# Side-chain edits in a minibinder against endolysin

The target was endolysin: MDALAVTLALIRRFEGLFLAPYLCPAGVPTIGYGATYYEDGTRVTLHDAAITRERAEALLLWHVTTVYLPKVLRLCPSLVHASAGRLAAIIDWTFNLGAGNLSASTLRKRVNAGDWEAVPDEIRKWNKAGGRVLRGLTVRREAEVSLTQ

The starting minibinder was: SAEELRKEFEASMNAFKANVEGAIDALEDGIVSEEFAAEQLRQYAEYVIRKFKDNEKYVELVREFLEAVLDALENPEKRAELEEKLREILEAVR

Co-folded model of the target and the binder:
């Protein structure tokens, strides 16, 4: 199973499918499988028209292949040789938490050092919103950890 | 105006229905659990309720639709009835 297919499956599972705009828990207008902006860089608004499932899939594929995969490989070059699971875990983590967080994280340092024994705990640390542990984030982090094993 | 508010309510309920369709599609394809889909749709309903918080009739109608949707998540045979349920709700504000 290739890294792209594994990544898309994980994102679909944890983002769910919204065919009309909604506010994510962080208060950001979102559509499809967790998209907050379109291919031309314009942001999703709550007034945007509903989309088809096919459009949501295309938008997800674009975000993963055009935005997140390149950012992850730039920040963590060794992942080009990693297993599909390891690459998918870091892409999903970064999709959910942002490339800025990856850039600044100890997770990035451990990945870049090849210290995969330490990676599960570094992934798990990122399960809070507004200072509180959220069960949904913990479950997502564990799914990512599972893929690194 | 009252007419502008009514039209906004209808648009919001049609968007809610689209999100119900998305959640059901994902559930039926095994992408998400029933519990996840239910929580997704409760959160969306709360967003709609806040938008109309000063109109108790509209808030009640959103809750009525949510209840039918949650029942249809547990009872797949009722999913085909949701279009008619939405139509009934929209008639109540015309």
């Amino acid at each position: 199973m290739d890294a792209l297919a594994v990544t898309l499956a994980l994102i679909r599972r944890f983002e769910g499918l919204f065919l009309a705009p909604y506010l994510c828990p962080a208060g950001v207008p979102t559509i499809g499988y967790g998209a907050t902006y379109y291919e031309d860089g314009t942001r999703v608004t709550l007034h945007d028209a509903a989309i088809t499932r096919e459009r949501a899939e295309a938008l997800l594929l674009w975000h993963v292949t055009t935005v997140y995969l390149p950012k992850v490989l730039r920040l963590c070059p060794s992942l080009v040789h990693a297993s599909a699971g390891r690459l998918a875990a870091i892409i999903d983590w970064t999709f959910n938490l942002g490339a800025g967080n990856l850039s600044a994280s100890t997770l990035r340092k451990r990945v870049n050092a090849g210290d995969w024994e330490a990676v599960p705990d570094e992934i798990r640390k990122w399960n809070k919103a507004g200072g509180r542990v959220l069960r949904g984030l913990t479950v997502r982090r564990e799914a990512e950890v599972s893929l690194t094993q | 105006s009252a007419e502008e508010l009514r039209k906004e309510f209808e648009a919001s309920m049609n968007a809610f229905k689209a999100n119900v369709e998305g959640a059901i599609d994902a559930l039926e394809d095994g992408i998400v659990s029933e519990e996840f889909a239910a929580e997704q749709l409760r959160q969306y309903a709360e967003y709609v309720i806040r938008k109309f918080k000063d109109n108790e009739k509209y808030v009640e109608l959103v809750r009525e639709f949510l209840e039918a949707v949650l029942d249809a998540l547990e009872n797949p045979e009722k999913r085909a009835e949701l279009e008619e349920k939405l139509r009934e709700i929209l008639e109540a504000v015309r």

Nothing here was measured; both the structures and the effects on binding are computational predictions.

## Round 1: A15K/I31L

Binder A15, on helix 1, grazed target A20, while I31, in the binder's loop, rested against target R12. With A15K/I31L, predicted binding dropped sharply relative to the starting design, which remained the template for further edits.

The variant could not be placed reliably on the target. A long, charged lysine or a reshaped loop side chain could each have disturbed the fit, and this pair could not separate them.

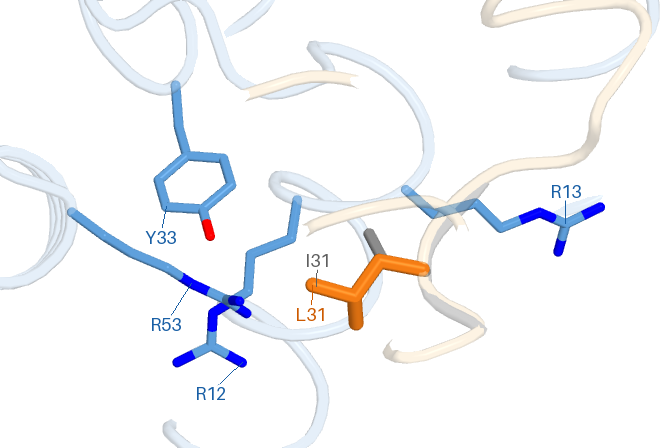
I31L overlaid on the template's pose, with the old side chain gray, the new one orange and target R12, R13, Y33 and R53 blue. Only one of the repeated predictions is pictured each time, with dashes for its possible hydrogen bonds; only those that persist from model to model count as bonds in the text.

## Round 2: A18L/I31R

Binder A18 lightly touched target L19, A20 and A50, and binder I31 lay against target R12. With A18L/I31R present, the binder's hold was predicted to loosen greatly.

No trustworthy complex emerged. An arginine beside target R12 might be repelled, but the added bulk at position 18 was also a suspect.

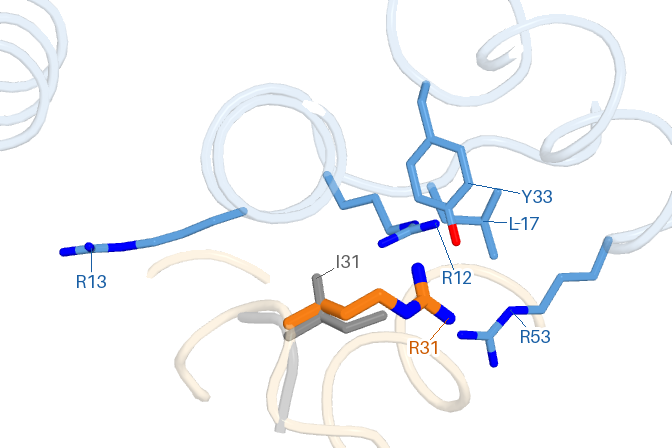
I31R superimposed on the template's pose, near target R12, R13 and R53.

## Round 3: A15I/D29G

This pair replaced binder A15, at the edge of target A20, and binder D29, which formed a salt bridge with target R53. Computationally, the binder carrying A15I/D29G bound far less favorably than the template.

Its position on the target was uncertain. Glycine cannot keep the salt bridge, and both new residues suit a helix less well than alanine does, so either edit could have contributed.

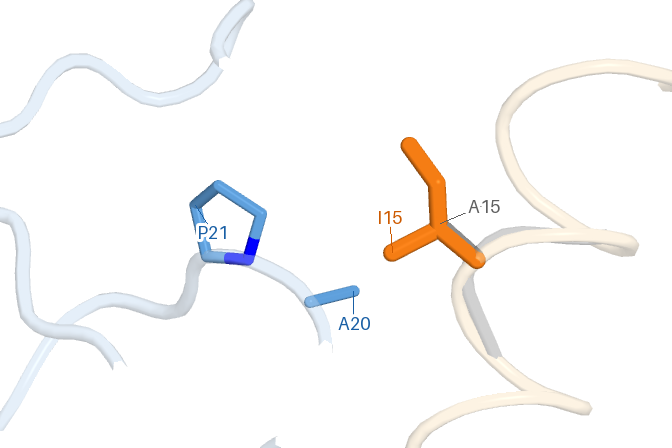
A15I laid onto the template's pose beside target A20 and P21.

## Round 4: Y44W/Y47F

On the binder's helix 2, Y44 leaned on target Y22, and Y47 on target L23 and L46. Introducing Y44W/Y47F gave a lower predicted affinity, and the pair was set aside.

W44 reached target P21 as well as Y22, and F47 kept the tyrosine's partners, but binder F36 lost touch with target E15. The larger indole may have shifted the helix, although the contacts did not clearly explain the decline.

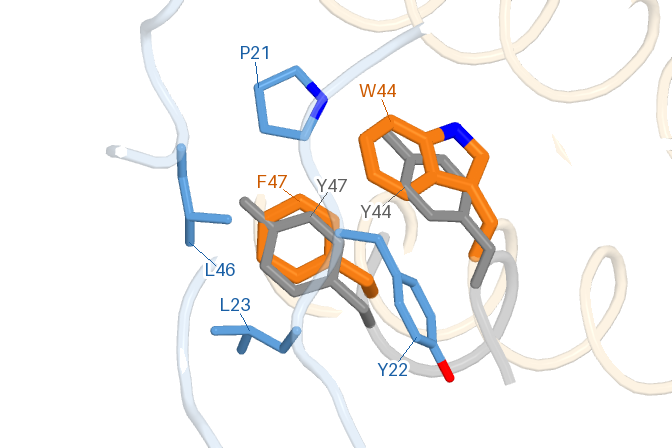
Y44W/Y47F with target P21, Y22, L23 and L46.

## Round 5: A18V

Here binder A18, which brushed target L19, A20 and A50, was changed alone. Placed in the template, A18V shifted modelled binding strongly for the worse.

There was no dependable pose to inspect. Valine branches close to the backbone and favors helices less than alanine, and I suspect this spot did not readily accept extra bulk.

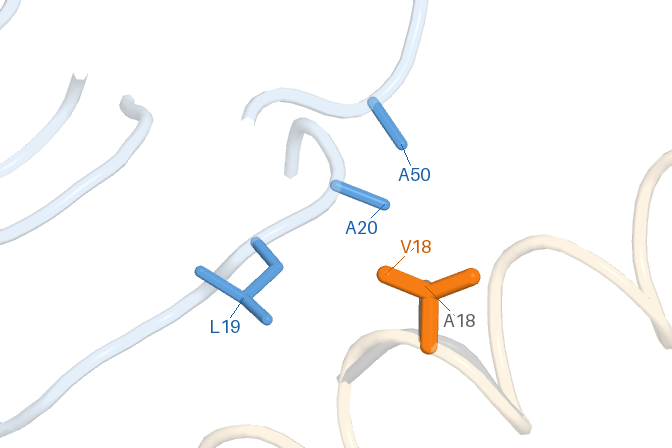
A18V overlaid on the template's pose among target L19, A20 and A50.

## Round 6: F36S

The ring of binder F36, on helix 2, lay across target F14, E15 and G16. With F36S, the expected affinity decreased steeply.

The serine variant found no convincing placement. A small hydroxyl side chain cannot cover the surface that a phenyl ring does, so lost packing was the likely cause.

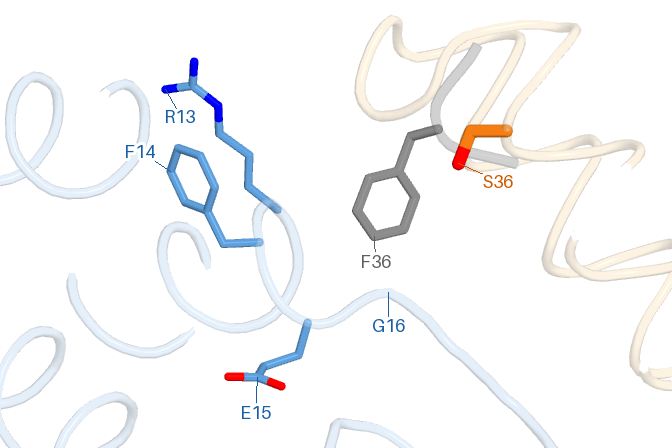
F36S beside target R13, F14, E15 and G16.

## Round 7: A15G

This edit removed the methyl group with which binder A15 skimmed target A20. Given A15G, computed binding fell far below that of the template.

The bound arrangement was unresolved, and so faint an original contact hardly explained the loss. Glycine's flexibility may have destabilized helix 1, a turn away from binder N19 and its hydrogen bonds to the backbone of target L19 and A20.

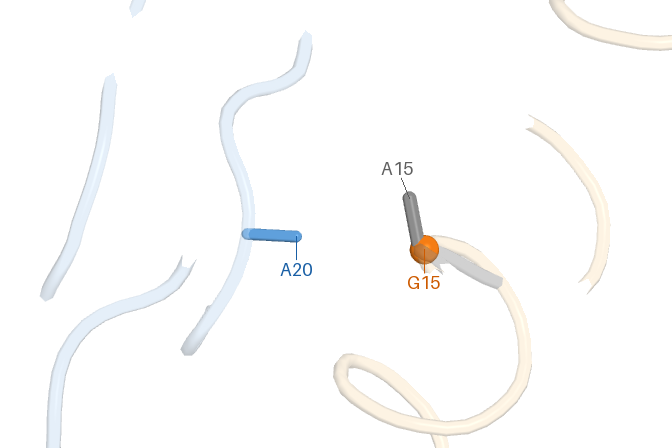
A15G superimposed on the template's pose next to target A20.

## Round 8: A23S

Binder A23, on helix 1, made only glancing contact with target L17. Once A23S was present, the modelled hold on the target loosened greatly.

No reliable contacts could be read. Serine is little larger than alanine, but its hydroxyl may have been costly to bury beside a leucine without a hydrogen-bond partner.

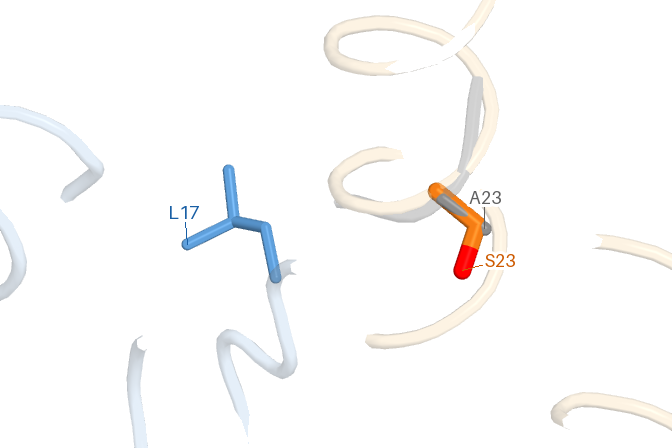
A23S laid onto the template's pose beside target L17.

## Round 9: Q40N/Y47L

Binder Q40 hydrogen-bonded to the backbone of target L17 and lay against target F18, while binder Y47 covered target L23 and L46. In the calculations, the Q40N/Y47L binder compared very unfavorably with the template.

It had no well-defined pose. Both edits shortened a side chain, so either might have fallen short of its partners.

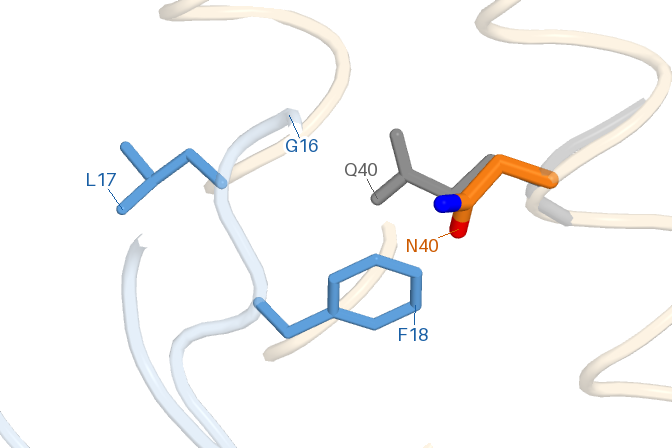
Q40N overlaid on the template's pose, with target G16, L17 and F18.

## Round 10: I31L

Binder I31, the loop residue against target R12, now became leucine with no accompanying edit. On its own, I31L severely compromised predicted affinity.

The complex could not be modelled with confidence. Since the two residues are isomers, shape probably mattered more than hydrophobicity. This edit could have accounted for round 1 by itself, leaving the effect of A15K unknown.

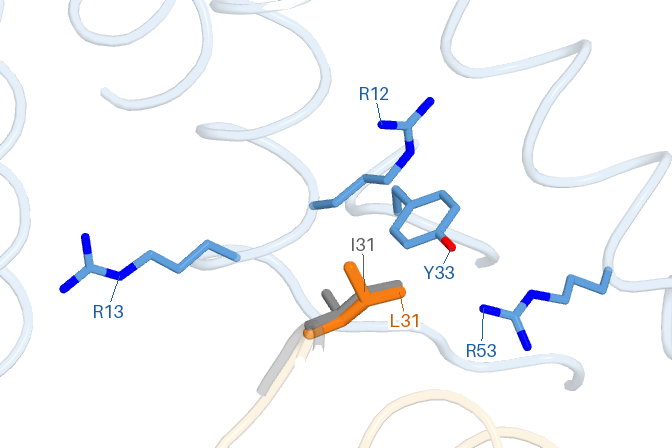
I31L near target R12, R13, Y33 and R53.

## Round 11: Y47Q

Binder Y47 set its ring against target L23 and L46. Placed in the template, Y47Q shifted predicted binding strongly for the better, and this variant became the new template.

Q47 still lay against target L23 and now hydrogen-bonded to its backbone, while the L46 contact disappeared. Elsewhere, binder D25 met target R53, and binder F36 left target E15. The flexible amide probably satisfied a backbone group on the target's strand, which may have been worth more than the ring's broader packing.

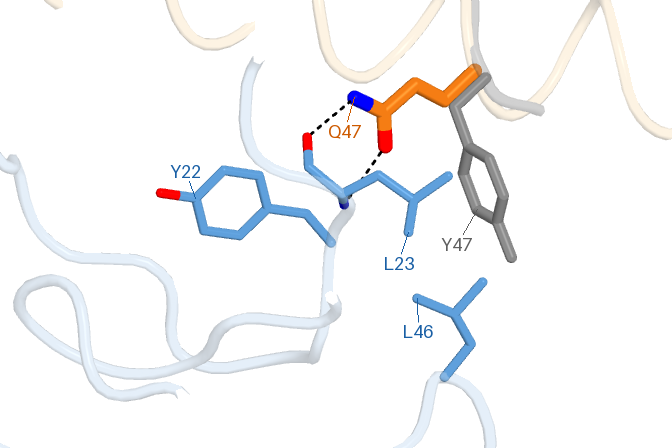
Y47Q with target Y22, L23 and L46.

## Round 12: D25W/Y44I

In the Q47 template, binder D25 touched target R53 and binder Y44 touched target Y22. With D25W/Y44I, the expected affinity stayed about where it was, and the template was kept.

W25 also rested on target R53, while I44 met target F18 instead of Y22. Both positions may be tolerant, though a gain at one could have masked a loss at the other.

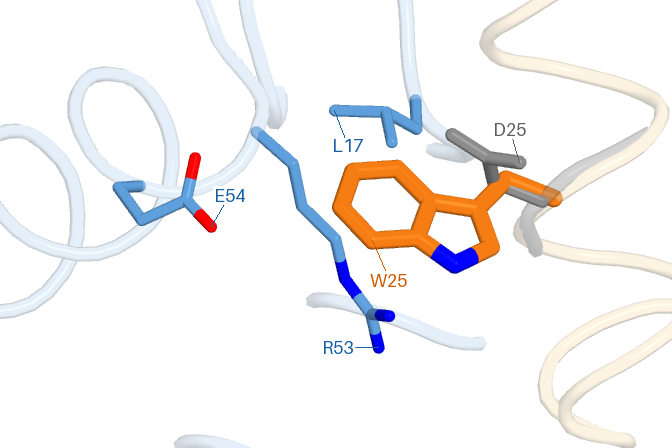
D25W beside target L17, R53 and E54.

## Round 13: Q40K

Binder Q40 contacted both the backbone of target L17, through a hydrogen bond, and target F18. Given Q40K, predicted binding stayed roughly level, so the template did not change.

K40 lost the hydrogen bond but remained against F18. Binder F36 regained target E15, and binder D25 parted from target R53. Lysine's methylene chain apparently supplied similar packing, and the hydrogen bond seemed dispensable or compensated.

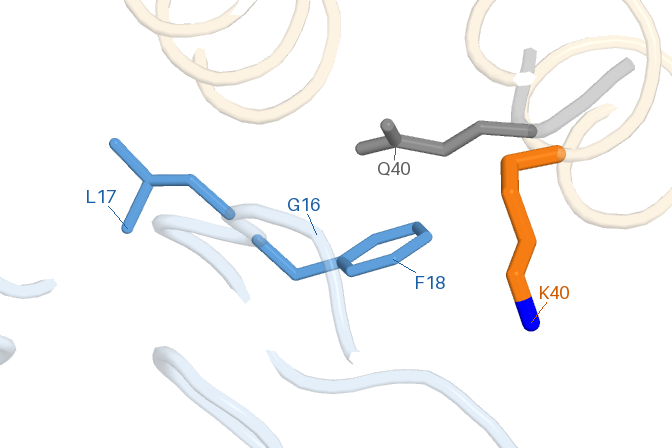
Q40K with target G16, L17 and F18.

## Round 14: Q40F

The same binder glutamine, alongside target L17 and F18, was next exchanged for an aromatic residue. With Q40F in place, the binder's grip was predicted to slacken drastically.

No credible pose was obtained. Lysine had also given up the hydrogen bond, so the broad, rigid ring was the likelier problem.

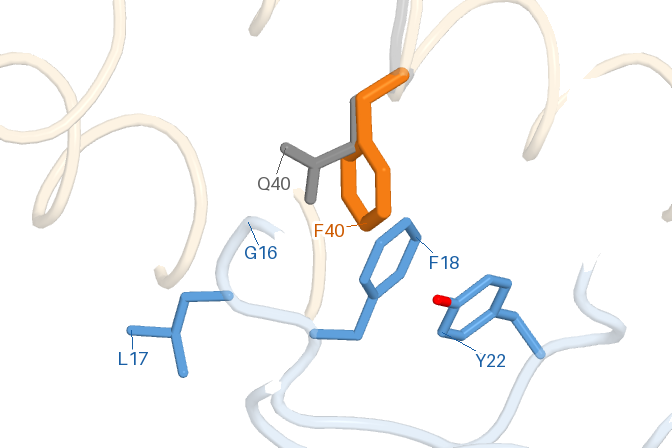
Q40F superimposed on the template's pose near target G16, L17, F18 and Y22.

## Round 15: I31L

Binder I31 still sat against target R12, and leucine was now tested there with Q47 present. Computationally, the I31L binder bound much less favorably than the template.

This time a pose was available, and L31 still touched R12, so the contacts did not explain the loss. Isoleucine's branching may help set the shape of the binder's loop.

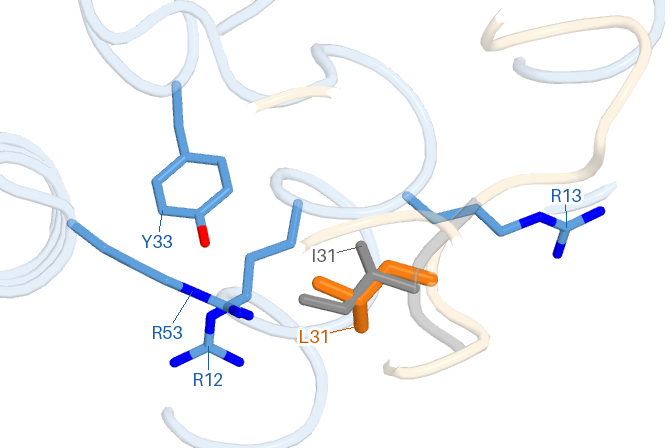
I31L with target R12, R13, Y33 and R53 around it.

## Round 16: A18W

Binder A18, just within reach of target L19, A20 and A50, received the largest side chain. Introducing A18W reduced the computed affinity.

W18 pressed against target L19 and A50, but binder D25 lost target R53. Accommodating the indole may have displaced helix 1 enough to outweigh the added packing.

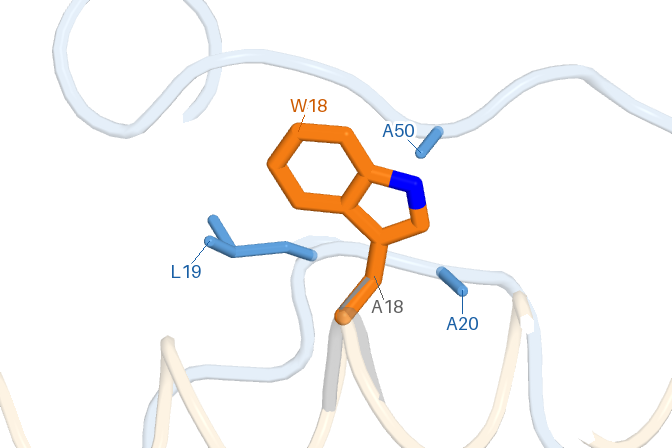
A18W among target L19, A20 and A50.

## Round 17: A18M/Q47L

This pair changed binder A18, bordering target L19, A20 and A50, and binder Q47, which lay on target L23 and bonded to its backbone. In the template, A18M/Q47L moved predicted binding sharply downward.

M18 contacted target L19 and A50, and binder D25 again left target R53. L47 kept the packing with target L23 but not the hydrogen bond. Crowding and the missing bond were both plausible costs, and their shares could not be separated.

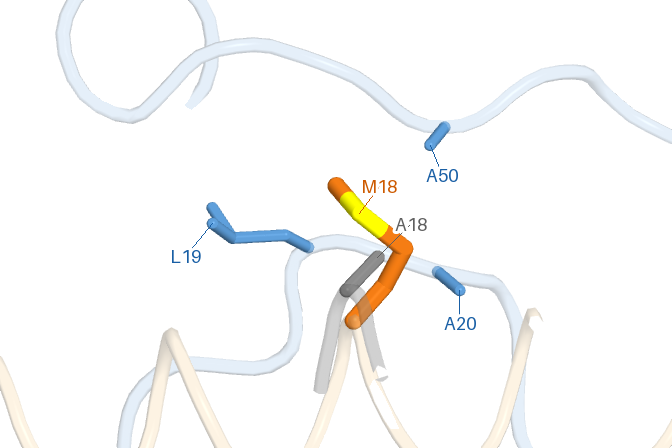
A18M beside target L19, A20 and A50.

## Round 18: A26T/Q40K

Binder A26, on helix 1, scarcely reached target L17, while binder Q40 bonded to that residue's backbone and touched target F18. With A26T/Q40K, the expected affinity increased, and both edits entered the template.

T26 settled against target L17, and K40 stayed on F18 without the hydrogen bond. Because Q40K alone had been about neutral, the gain probably came from threonine filling space beside L17, though it may have depended on the lysine.

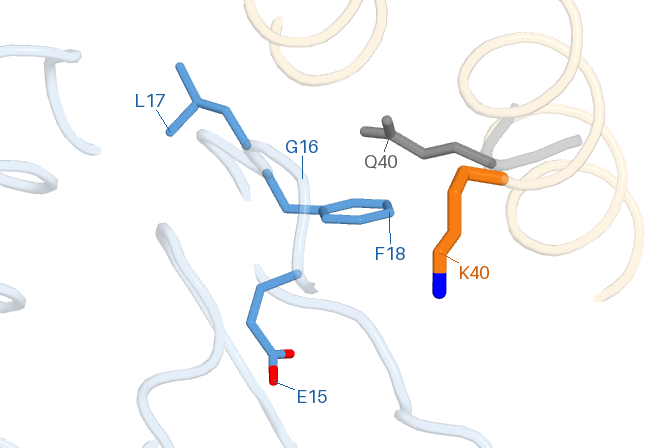
Q40K with target E15, G16, L17 and F18.

## The resulting design and the target's preferences

The best design carried A26T/Q40K/Y47Q and was predicted to bind far better than the start: SAEELRKEFEASMNAFKANVEGAIDTLEDGIVSEEFAAEKLRQYAEQVIRKFKDNEKYVELVREFLEAVLDALENPEKRAELEEKLREILEAVR

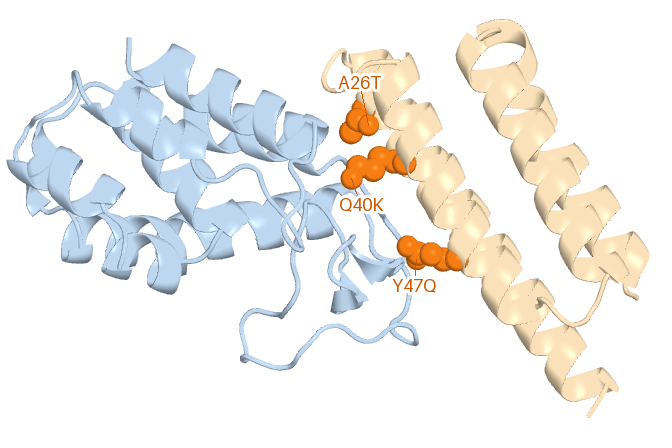
The whole final complex, with the target pale blue, the binder pale orange and the A26T/Q40K/Y47Q side chains as orange spheres.

The predictions favored a binder that followed the target from R12 to L23, combining close packing with backbone hydrogen bonds. Glutamine at binder position 47 gave the clearest gain, bonding to target L23. Binder N19, never varied, bonded to target L19 and A20. Packing favored isoleucine at binder 31 against target R12, phenylalanine at 36 over target F14 to G16, a long, flexible glutamine or lysine at 40 against target F18, and, alongside that lysine, threonine at 26 against target L17.

Binder D29 retained its salt bridge to target R53, although its value was never isolated. Binder D25, also on R53, and Y44, finally against target F18 and Y22, appeared replaceable as a pair. Alanine was preferred at binder 15, 18 and 23 despite its faint contacts. The predictions argued against glycine at 15, larger residues at 18, serine at 23 or 36, leucine at 31 and phenylalanine at 40.